# Minibinder design against a Lactobacillaceae HTH tetR-type domain-containing protein

Target sequence (possibly one domain of the protein): MTDMRRERTDIVIFDTFADLLKKKRFSEITMIEISRESFVHRNTIYKHFLDKYDLLGKFMDREISNHEDFLSEFENRPFKAVAGLFDSNLQPIIEKQQFDTEFTRLVEESGARVLYNKIKDPNLLWNLGNIYSVIMWNQLHGNKLDIIDDFEELDRIYQTKKFPKTDD

Starting binder, 88 residues: MVERIRELVAELERLANDDDADLEEFVIAFFRILFNFIFYQSSDDYDPDEAQELLQGLHEAFVTFMERLANNDDGDDDDFRDFFRRFR

Folding the sequences together gives this model.
Amino acid sequence: MTDMRRERTDIVIFDTFADLLKKKRFSEITMIEISRESFVHRNTIYKHFLDKYDLLGKFMDREISNHEDFLSEFENRPFKAVAGLFDSNLQPIIEKQQFDTEFTRLVEESGARVLYNKIKDPNLLWNLGNIYSVIMWNQLHGNKLDIIDDFEELDRIYQTKKFPKTDD
Amino acid sequence: MVERIRELVAELERLANDDDADLEEFVIAFFRILFNFIFYQSSDDYDPDEAQELLQGLHEAFVTFMERLANNDDGDDDDFRDFFRRFR
Repeated sequence: MTDMRRERTDIVIFDTFADLLKKKRFSEITMIEISRESFVHRNTIYKHFLDKYDLLGKFMDREISNHEDFLSEFENRPFKAVAGLFDSNLQPIIEKQQFDTEFTRLVEESGARVLYNKIKDPNLLWNLGNIYSVIMWNQLHGNKLDIIDDFEELDRIYQTKKFPKTDD
Repeated sequence: MVERIRELVAELERLANDDDADLEEFVIAFFRILFNFIFYQSSDDYDPDEAQELLQGLHEAFVTFMERLANNDDGDDDDFRDFFRRFR
């Protein structure tokens, strides 16, 4: 099997998996169901992925790698980058899966690992420190900004390093 | 949801004190906390005193880890220590 043929099979399996994630919880999805819905024989799927957990991890790697805007935005506008996930083709998956603990734990780990590997900049610690400083400021001042909805203001604070005056 | 963040902070504290833990493991754990805090901040279960305790735990683990990196005799560690002093 050539690398090109393997890649095409992966795409079919990933697209089927994405559709299932919009409809039902990850904990309820099976490799047999993926085989049936993708029209890829079970033995072939197992040549590509060890189990559904391996599939989810590789799915996240694909989604992050294909979103160049997310990676480039994370460095300078991290709050917009995160909010953008909720306005993307991933939004229905996030809404369906948010209370499935198997899904959320794997996405947290896989997403963070892929992000770290794509950046590989020791200055990532500066970015993380600045992000939590903005979050901590918001917390100390009454949690008035919604991290998802008010991402523009949060990114402005992140970029300028200037905390606005409060009306308190 | 807050219980998940407590688990993640405890893991970050463990990594901060583990001589064998590396930068990748710490950054991954740190990012997981920030990601979950975004959801917690908007949740019905949000408690400002509890949120402050969680963020303080995150800060303390971050300081501890940075001090460990500075003590590994790498000349580049001074930049991380200078960053940390700005948040004290």

The site was a mostly helical, hydrophobic surface of the target, including L125, L128, I131, Y132, I135 and M136. Target R105, E108, E109 and R113 supplied charges, while Q139 and the loop around N143 offered hydrogen bonds. The starting binder laid helix 2 along this surface, with further contacts from helices 1, 3 and 4.

All structures and binding changes here were computed by a model that predicts and scores each variant's interface, not measured. Each mutant was made from, and compared with, the best design so far.

1. L23F/F83I changed binder L23 in helix 2, which rested on target L125, and F83 in helix 4, which lay against target W126 and G129. The mutant scored about level with the starting design and was not kept. F23 reached target Y116 as well as L125, and I83 met target P122, L125 and W126. One set of hydrophobic contacts apparently substituted for another.

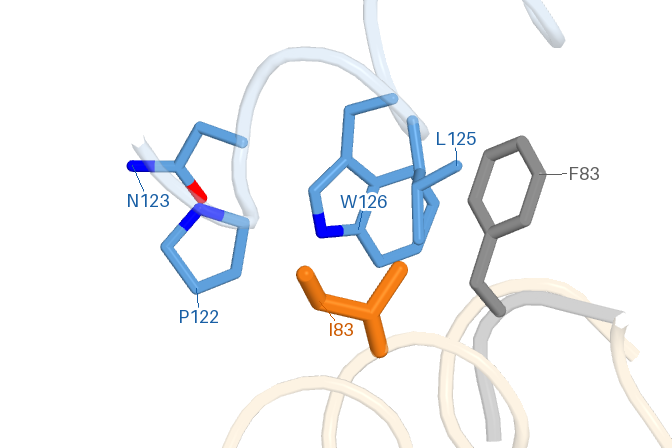
F83I near target P122, L125 and W126, with the old binder laid onto the new pose, the old side chain gray, the new one orange and target residues blue. Here and below, any dashes link polar atoms that lie close in one sampled model; the discussion ignores those that don't recur across predictions.

2. A51M/D82N altered two marginal binder residues: A51 in helix 3 grazed target Q139, and D82 in helix 4 grazed target W126. The pair was predicted to be tolerated but was not adopted. The longer M51 leaned on Q139, while N82 had no lasting partner. Hydrophobic contacts elsewhere were both gained and lost, perhaps cancelling out.

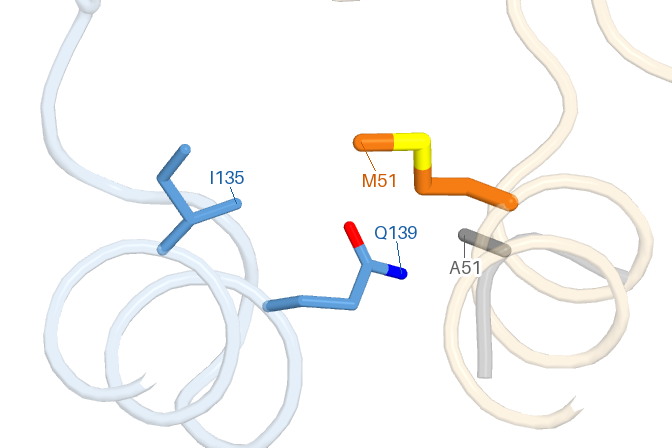
A51M beside target I135 and Q139.

3. L55I/F83T replaced binder L55 in helix 3, which touched target I135, M136 and Q139, and F83, which touched target W126 and G129. The score was essentially unchanged, and the starting design stayed. I55 retained only M136, and T83 just brushed W126. This suggested that neither the ring at 83 nor leucine's exact shape at 55 was essential.

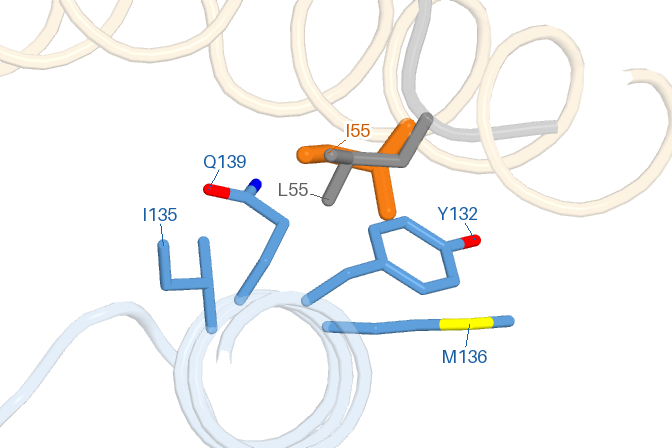
L55I among target Y132, I135, M136 and Q139.

4. R32M removed the charge from a helix 2 residue that formed a salt bridge with target E108. Scoring on a par with the start, it was not carried forward. M32 lay against target E108 and E109, and binder F35, I38 and F39 found additional hydrophobic contacts, which may have offset the missing bridge.

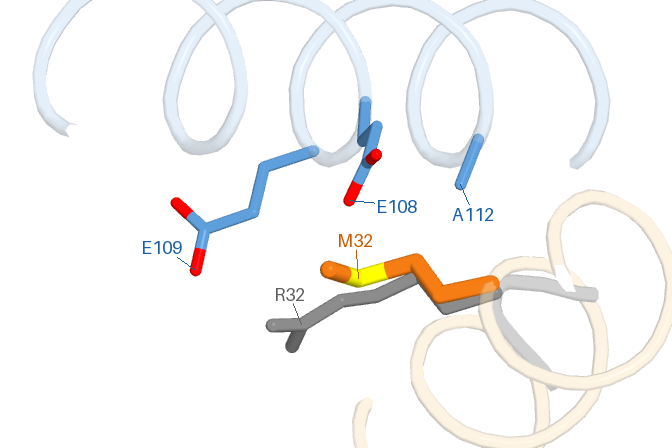
R32M next to target E108, E109 and A112.

5. Y46V/P48H changed binder loop residue Y46, which hydrogen-bonded to target Q139 and touched N143, and helix 3 residue P48, whose backbone also bonded to Q139. The result was neutral by the score, and neither mutation was kept. V46 hardly reached N143, but binder H48 and Q41 both hydrogen-bonded to Q139. That target amide seemed able to accept alternative partners.

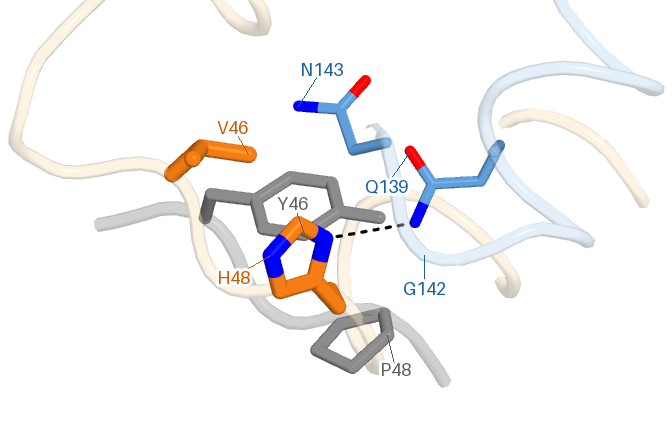
Y46V/P48H with target Q139, G142 and N143.

6. Y46R put arginine in place of the loop tyrosine that contacted target Q139 and N143. It scored neither clearly above nor below the start, which was retained. R46 reproduced both the hydrogen bond to Q139 and the contact with N143, probably because arginine also carries a hydrogen-bond donor on a long side chain.

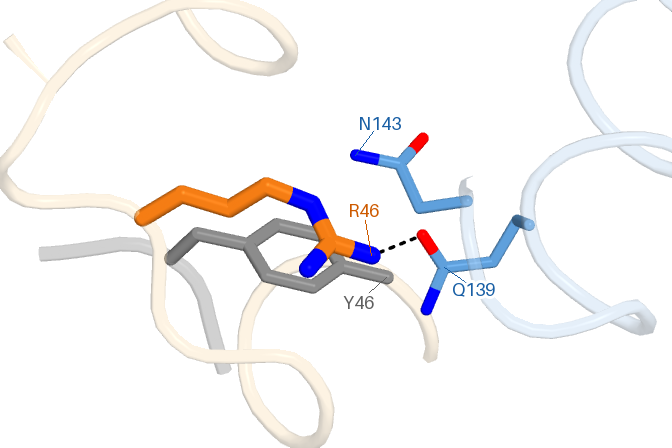
Y46R beside target Q139 and N143.

7. R4W/R32Y swapped aromatics for two binder arginines that each formed a salt bridge with target E108; R4, in helix 1, also sat against the like-charged target R105. The mutant scored below the start and was dropped. The model could not place the binder reliably, so no new contacts could be assigned. Since R32M had been tolerated, losing both bridges or adding bulky rings were plausible causes.

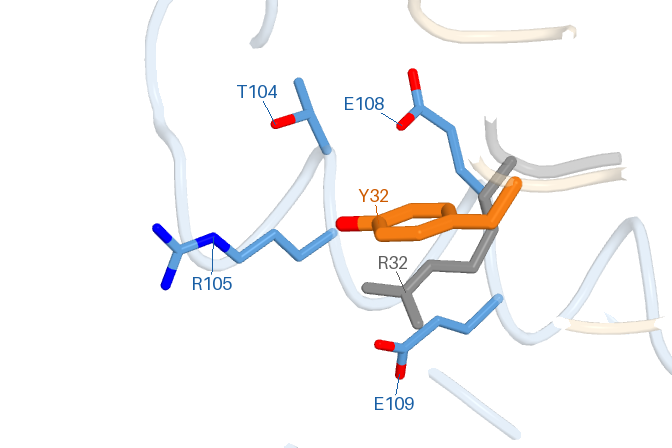
R32Y with target T104, R105, E108 and E109.

8. F62M changed a helix 3 residue that made only glancing contact with target L125. The mutation was predicted to be tolerated, with no gain to carry forward. M62 settled against target Y132 and the other contacts held, suggesting that either hydrophobic side chain could fill this space.

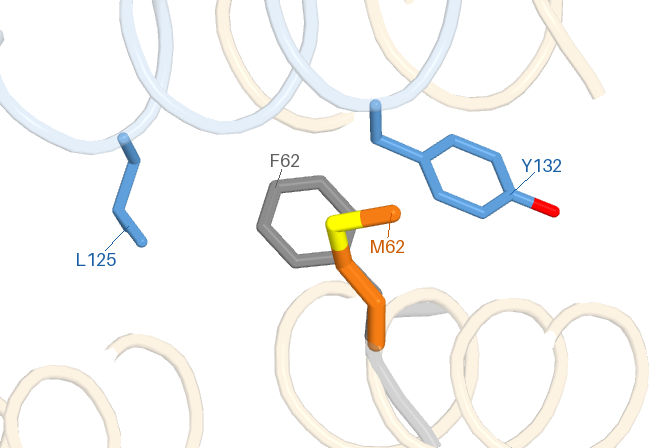
F62M near target L125 and Y132.

9. L55E introduced an acid where the binder's leucine lay on target I135, M136 and Q139. It was predicted to be damaging and was discarded. No dependable binding pose emerged. As isoleucine had been tolerated here, the likely cost was stripping water from a carboxylate to set it against a largely nonpolar patch.

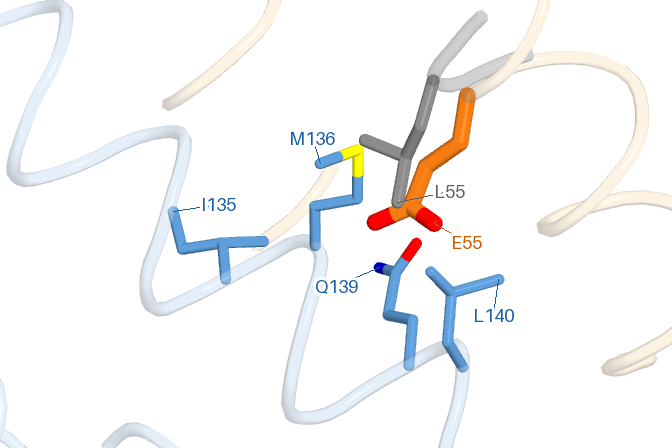
L55E with target I135, M136, Q139 and L140.

10. Q56S shortened a helix 3 side chain that only skimmed target M136. The mutant roughly matched the starting design and did not replace it. S56 made no persistent contact with the target, as would be expected of a peripheral position contributing little.

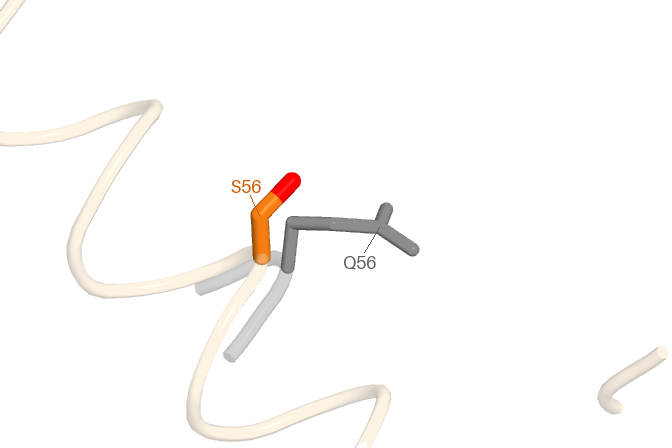
Q56S, with no target residue near enough to be drawn.

11. L34R/L58F changed binder L34 in helix 2, which nestled against target I131 and Y132, and L58 in helix 3, which also touched Y132. Inferior by the score, the pair was rejected. The binder's placement became uncertain. Burying a charge at 34 was a likely cause, although crowding by the larger F58 could not be excluded.

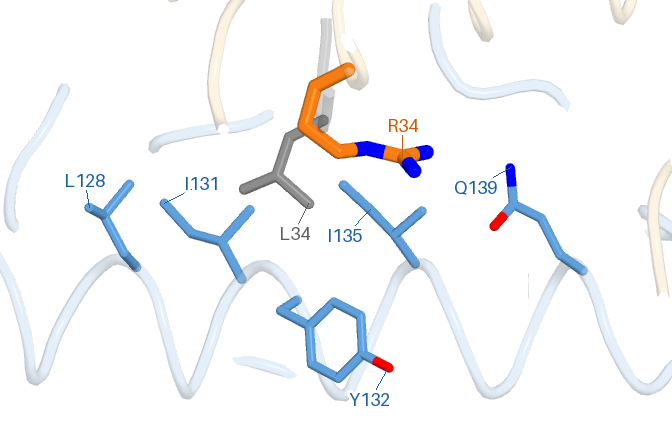
L34R among target L128, I131, Y132 and I135.

12. L23E placed an acid early in helix 2, where leucine had rested on target L125. It scored above the start and became the best design so far. E23 still touched L125. Elsewhere, binder R4 left target R105 and hydrogen-bonded to the backbone of target Q98, binder I28 and F35 reached target E109 and E108 respectively, and binder E7 lost its salt bridge with R105. A small shift in pose may have helped, but the contact at 23 itself did not explain the gain.

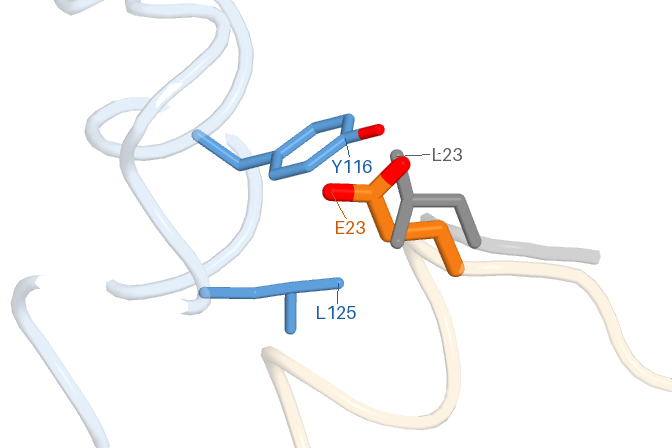
L23E beside target Y116 and L125.

13. E23L/F83Y restored leucine where binder E23 touched target L125, and added a hydroxyl to F83, which had lain against target W126 and G129. The mutant scored below the L23E design and was set aside. L23 only brushed target Y116 and L125, Y83 had no stable partner, and binder F87 lost target S133. Undoing L23E probably contributed, though looser helix 4 contacts may also have mattered.

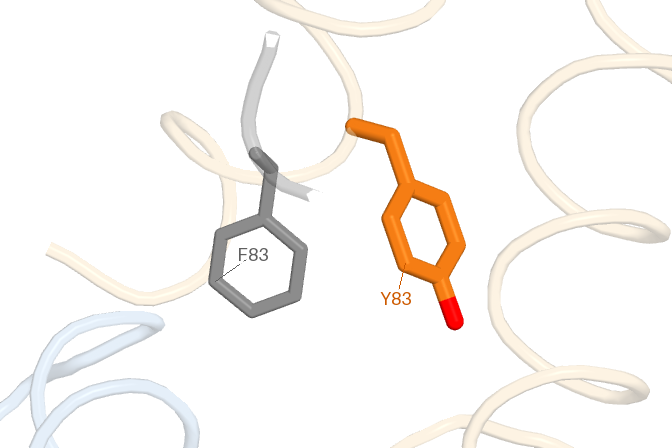
F83Y, with the old binder laid onto the new pose and no target residue close enough to show.

14. I28Y/R32A changed two helix 2 residues: I28 touched target E109, A112 and R113, while R32 lay along target R105 and E108 and formed salt bridges with E108 and E109. The combination was predicted to be damaging and was not kept. Y28 retained only A112, A32 merely touched E108, and binder E24 lost its bridge to R113. A poorly fitting ring, the lost charge pairs, or both could have been responsible.

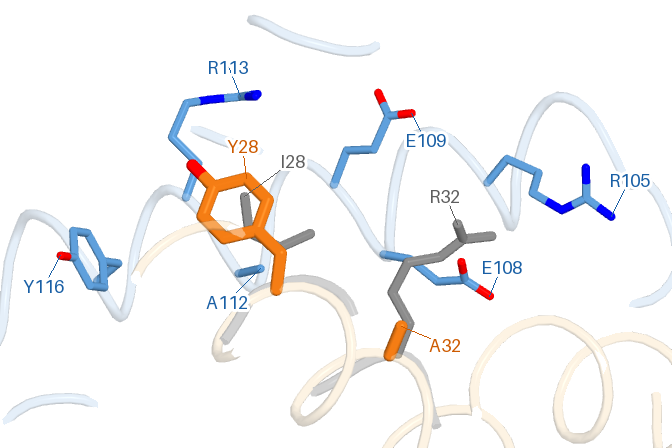
I28Y/R32A with target E108, E109, A112 and R113.

15. E24Q/Y46L neutralized binder E24 in helix 2, which paired with target R113 and touched Y116, and replaced Y46, the loop partner of target Q139 and N143. By the score it was inferior, so the L23E design stood. Q24 kept Y116 without the salt bridge, and L46 no longer engaged the target steadily. Valine had been tolerated at 46, making the lost bridge a plausible cause, but neither mutation was tested alone.

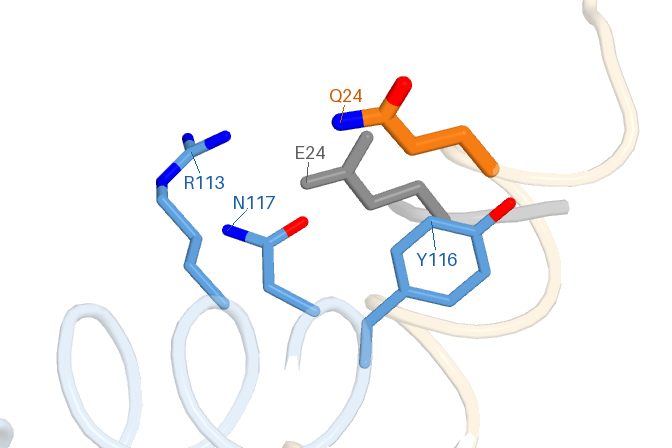
E24Q near target R113, Y116 and N117.

16. F30M/L58G altered two binder residues that met target Y132: F30 in helix 2, which also touched target L128, and L58 in helix 3. The mutant scored far above the best design so far, and both mutations were carried forward with L23E. M30 kept only L128, G58 made no regular contact, and binder R4 returned to target R105 and E108. Less bulk around Y132 may have let the helices seat better, but the contacts alone did not account for so large a gain or show which mutation produced it.

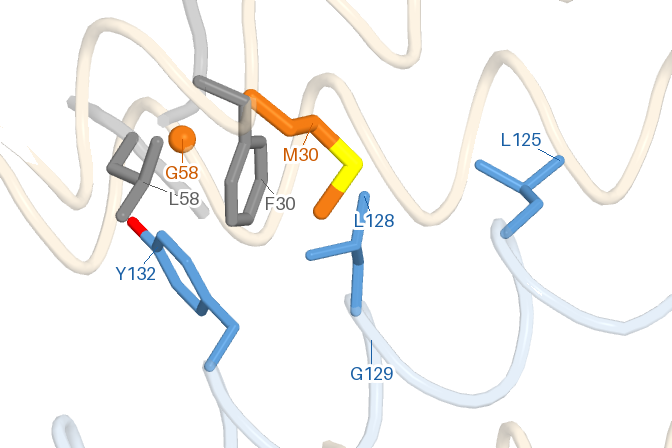
F30M/L58G with target L125, L128, G129 and Y132.

17. M30F/N36Y returned phenylalanine to where binder M30 touched target L128, and replaced N36 in helix 2, which hydrogen-bonded to target E108. It scored below mutant 16 and was dropped. F30 regained target Y132, while Y36 lay on target T104 and E108 without the hydrogen bond. Either renewed crowding at Y132 or the loss of that bond could have explained the decline.

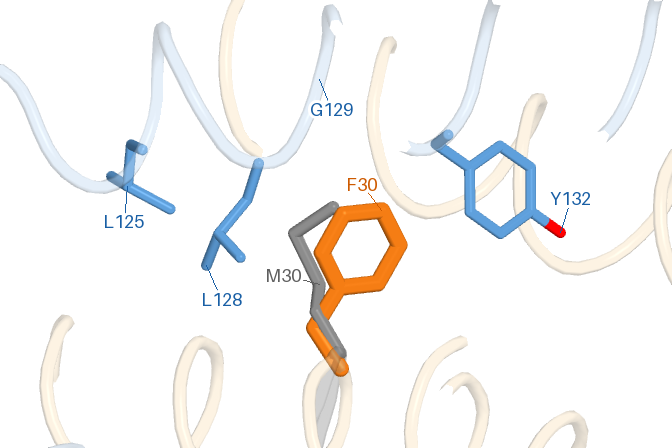
M30F near target L125, L128, G129 and Y132.

18. I28V/G58I trimmed binder I28, then touching target A112, R113 and Y116, and added a side chain at G58, which had no consistent target contact. The pair was predicted to be advantageous over mutant 16 and was kept. V28 held the same partners, and I58 reached target Y132. Binder L34 gained a backbone hydrogen bond to Y132, binder F35 traded target V107 for A112 and L115, and binder Y46 lost its bond to target Q139. With methionine at 30, there was apparently room for a branched side chain at 58, though the smaller V28 may also have improved the fit.

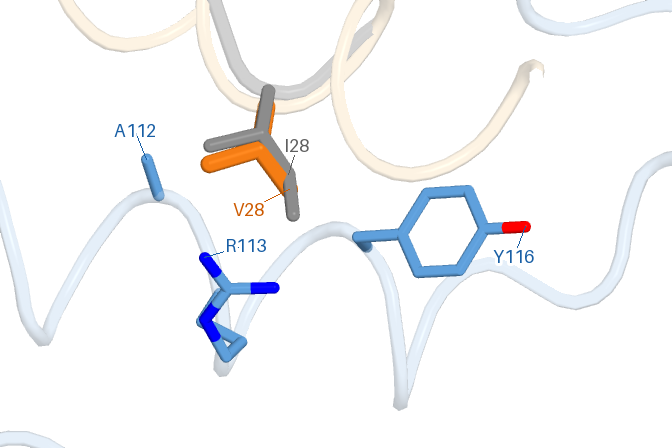
I28V beside target A112, R113 and Y116.

The best design overall was mutant 18, which carried L23E/I28V/F30M/L58I relative to the start. It scored far above the starting design, and its interface was predicted with confidence.

Final binder sequence: MVERIRELVAELERLANDDDADEEEFVVAMFRILFNFIFYQSSDDYDPDEAQELLQGIHEAFVTFMERLANNDDGDDDDFRDFFRRFR

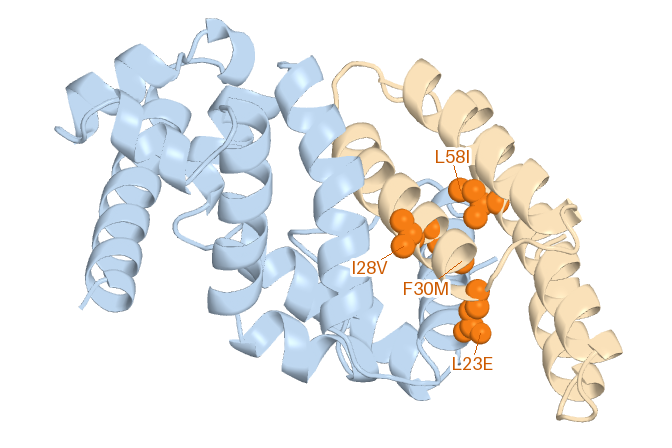
The whole final complex, with the target pale blue, the binder pale orange and side chains that differ from the start shown as orange spheres.

Against this target, the predictions favored a hydrophobic face on binder helix 2. In the final model, binder V27, M30, F31, L34 and F35 covered the target surface running from A112 and L115 through L128 to Y132. Binder F37, I38 and F39 extended that face to target I135, V82 and F86, and binder Q41 hydrogen-bonded to the target loop around N143. Most of these positions were never mutated, so their importance was inferred from contacts. Helix 3 added L55 over target I135 and M136, where isoleucine also served.

Fit appeared to matter more than size. The favored binder combined flexible methionine at 30 and isoleucine at 58 around target Y132 with a small branched valine at 28, although these arrived in paired mutations and could not be credited separately. Glutamate at 23 was the only mutation predicted to help on its own. The better designs also kept binder E24 opposite target R113, and binder R4, R32 and N36 around target E108. Binder positions 46, 48, 51, 56, 62, 82 and 83 each accepted at least one substitution with little predicted effect.

The predictions argued against an acid at binder position 55 and, less directly, against arginine at 34. They also disfavored mutants that placed aromatic rings at 4 and 32, at 28 or at 36, facing the target's charged patch, and the one that removed the charge at 24, though each of these results came from a double mutant.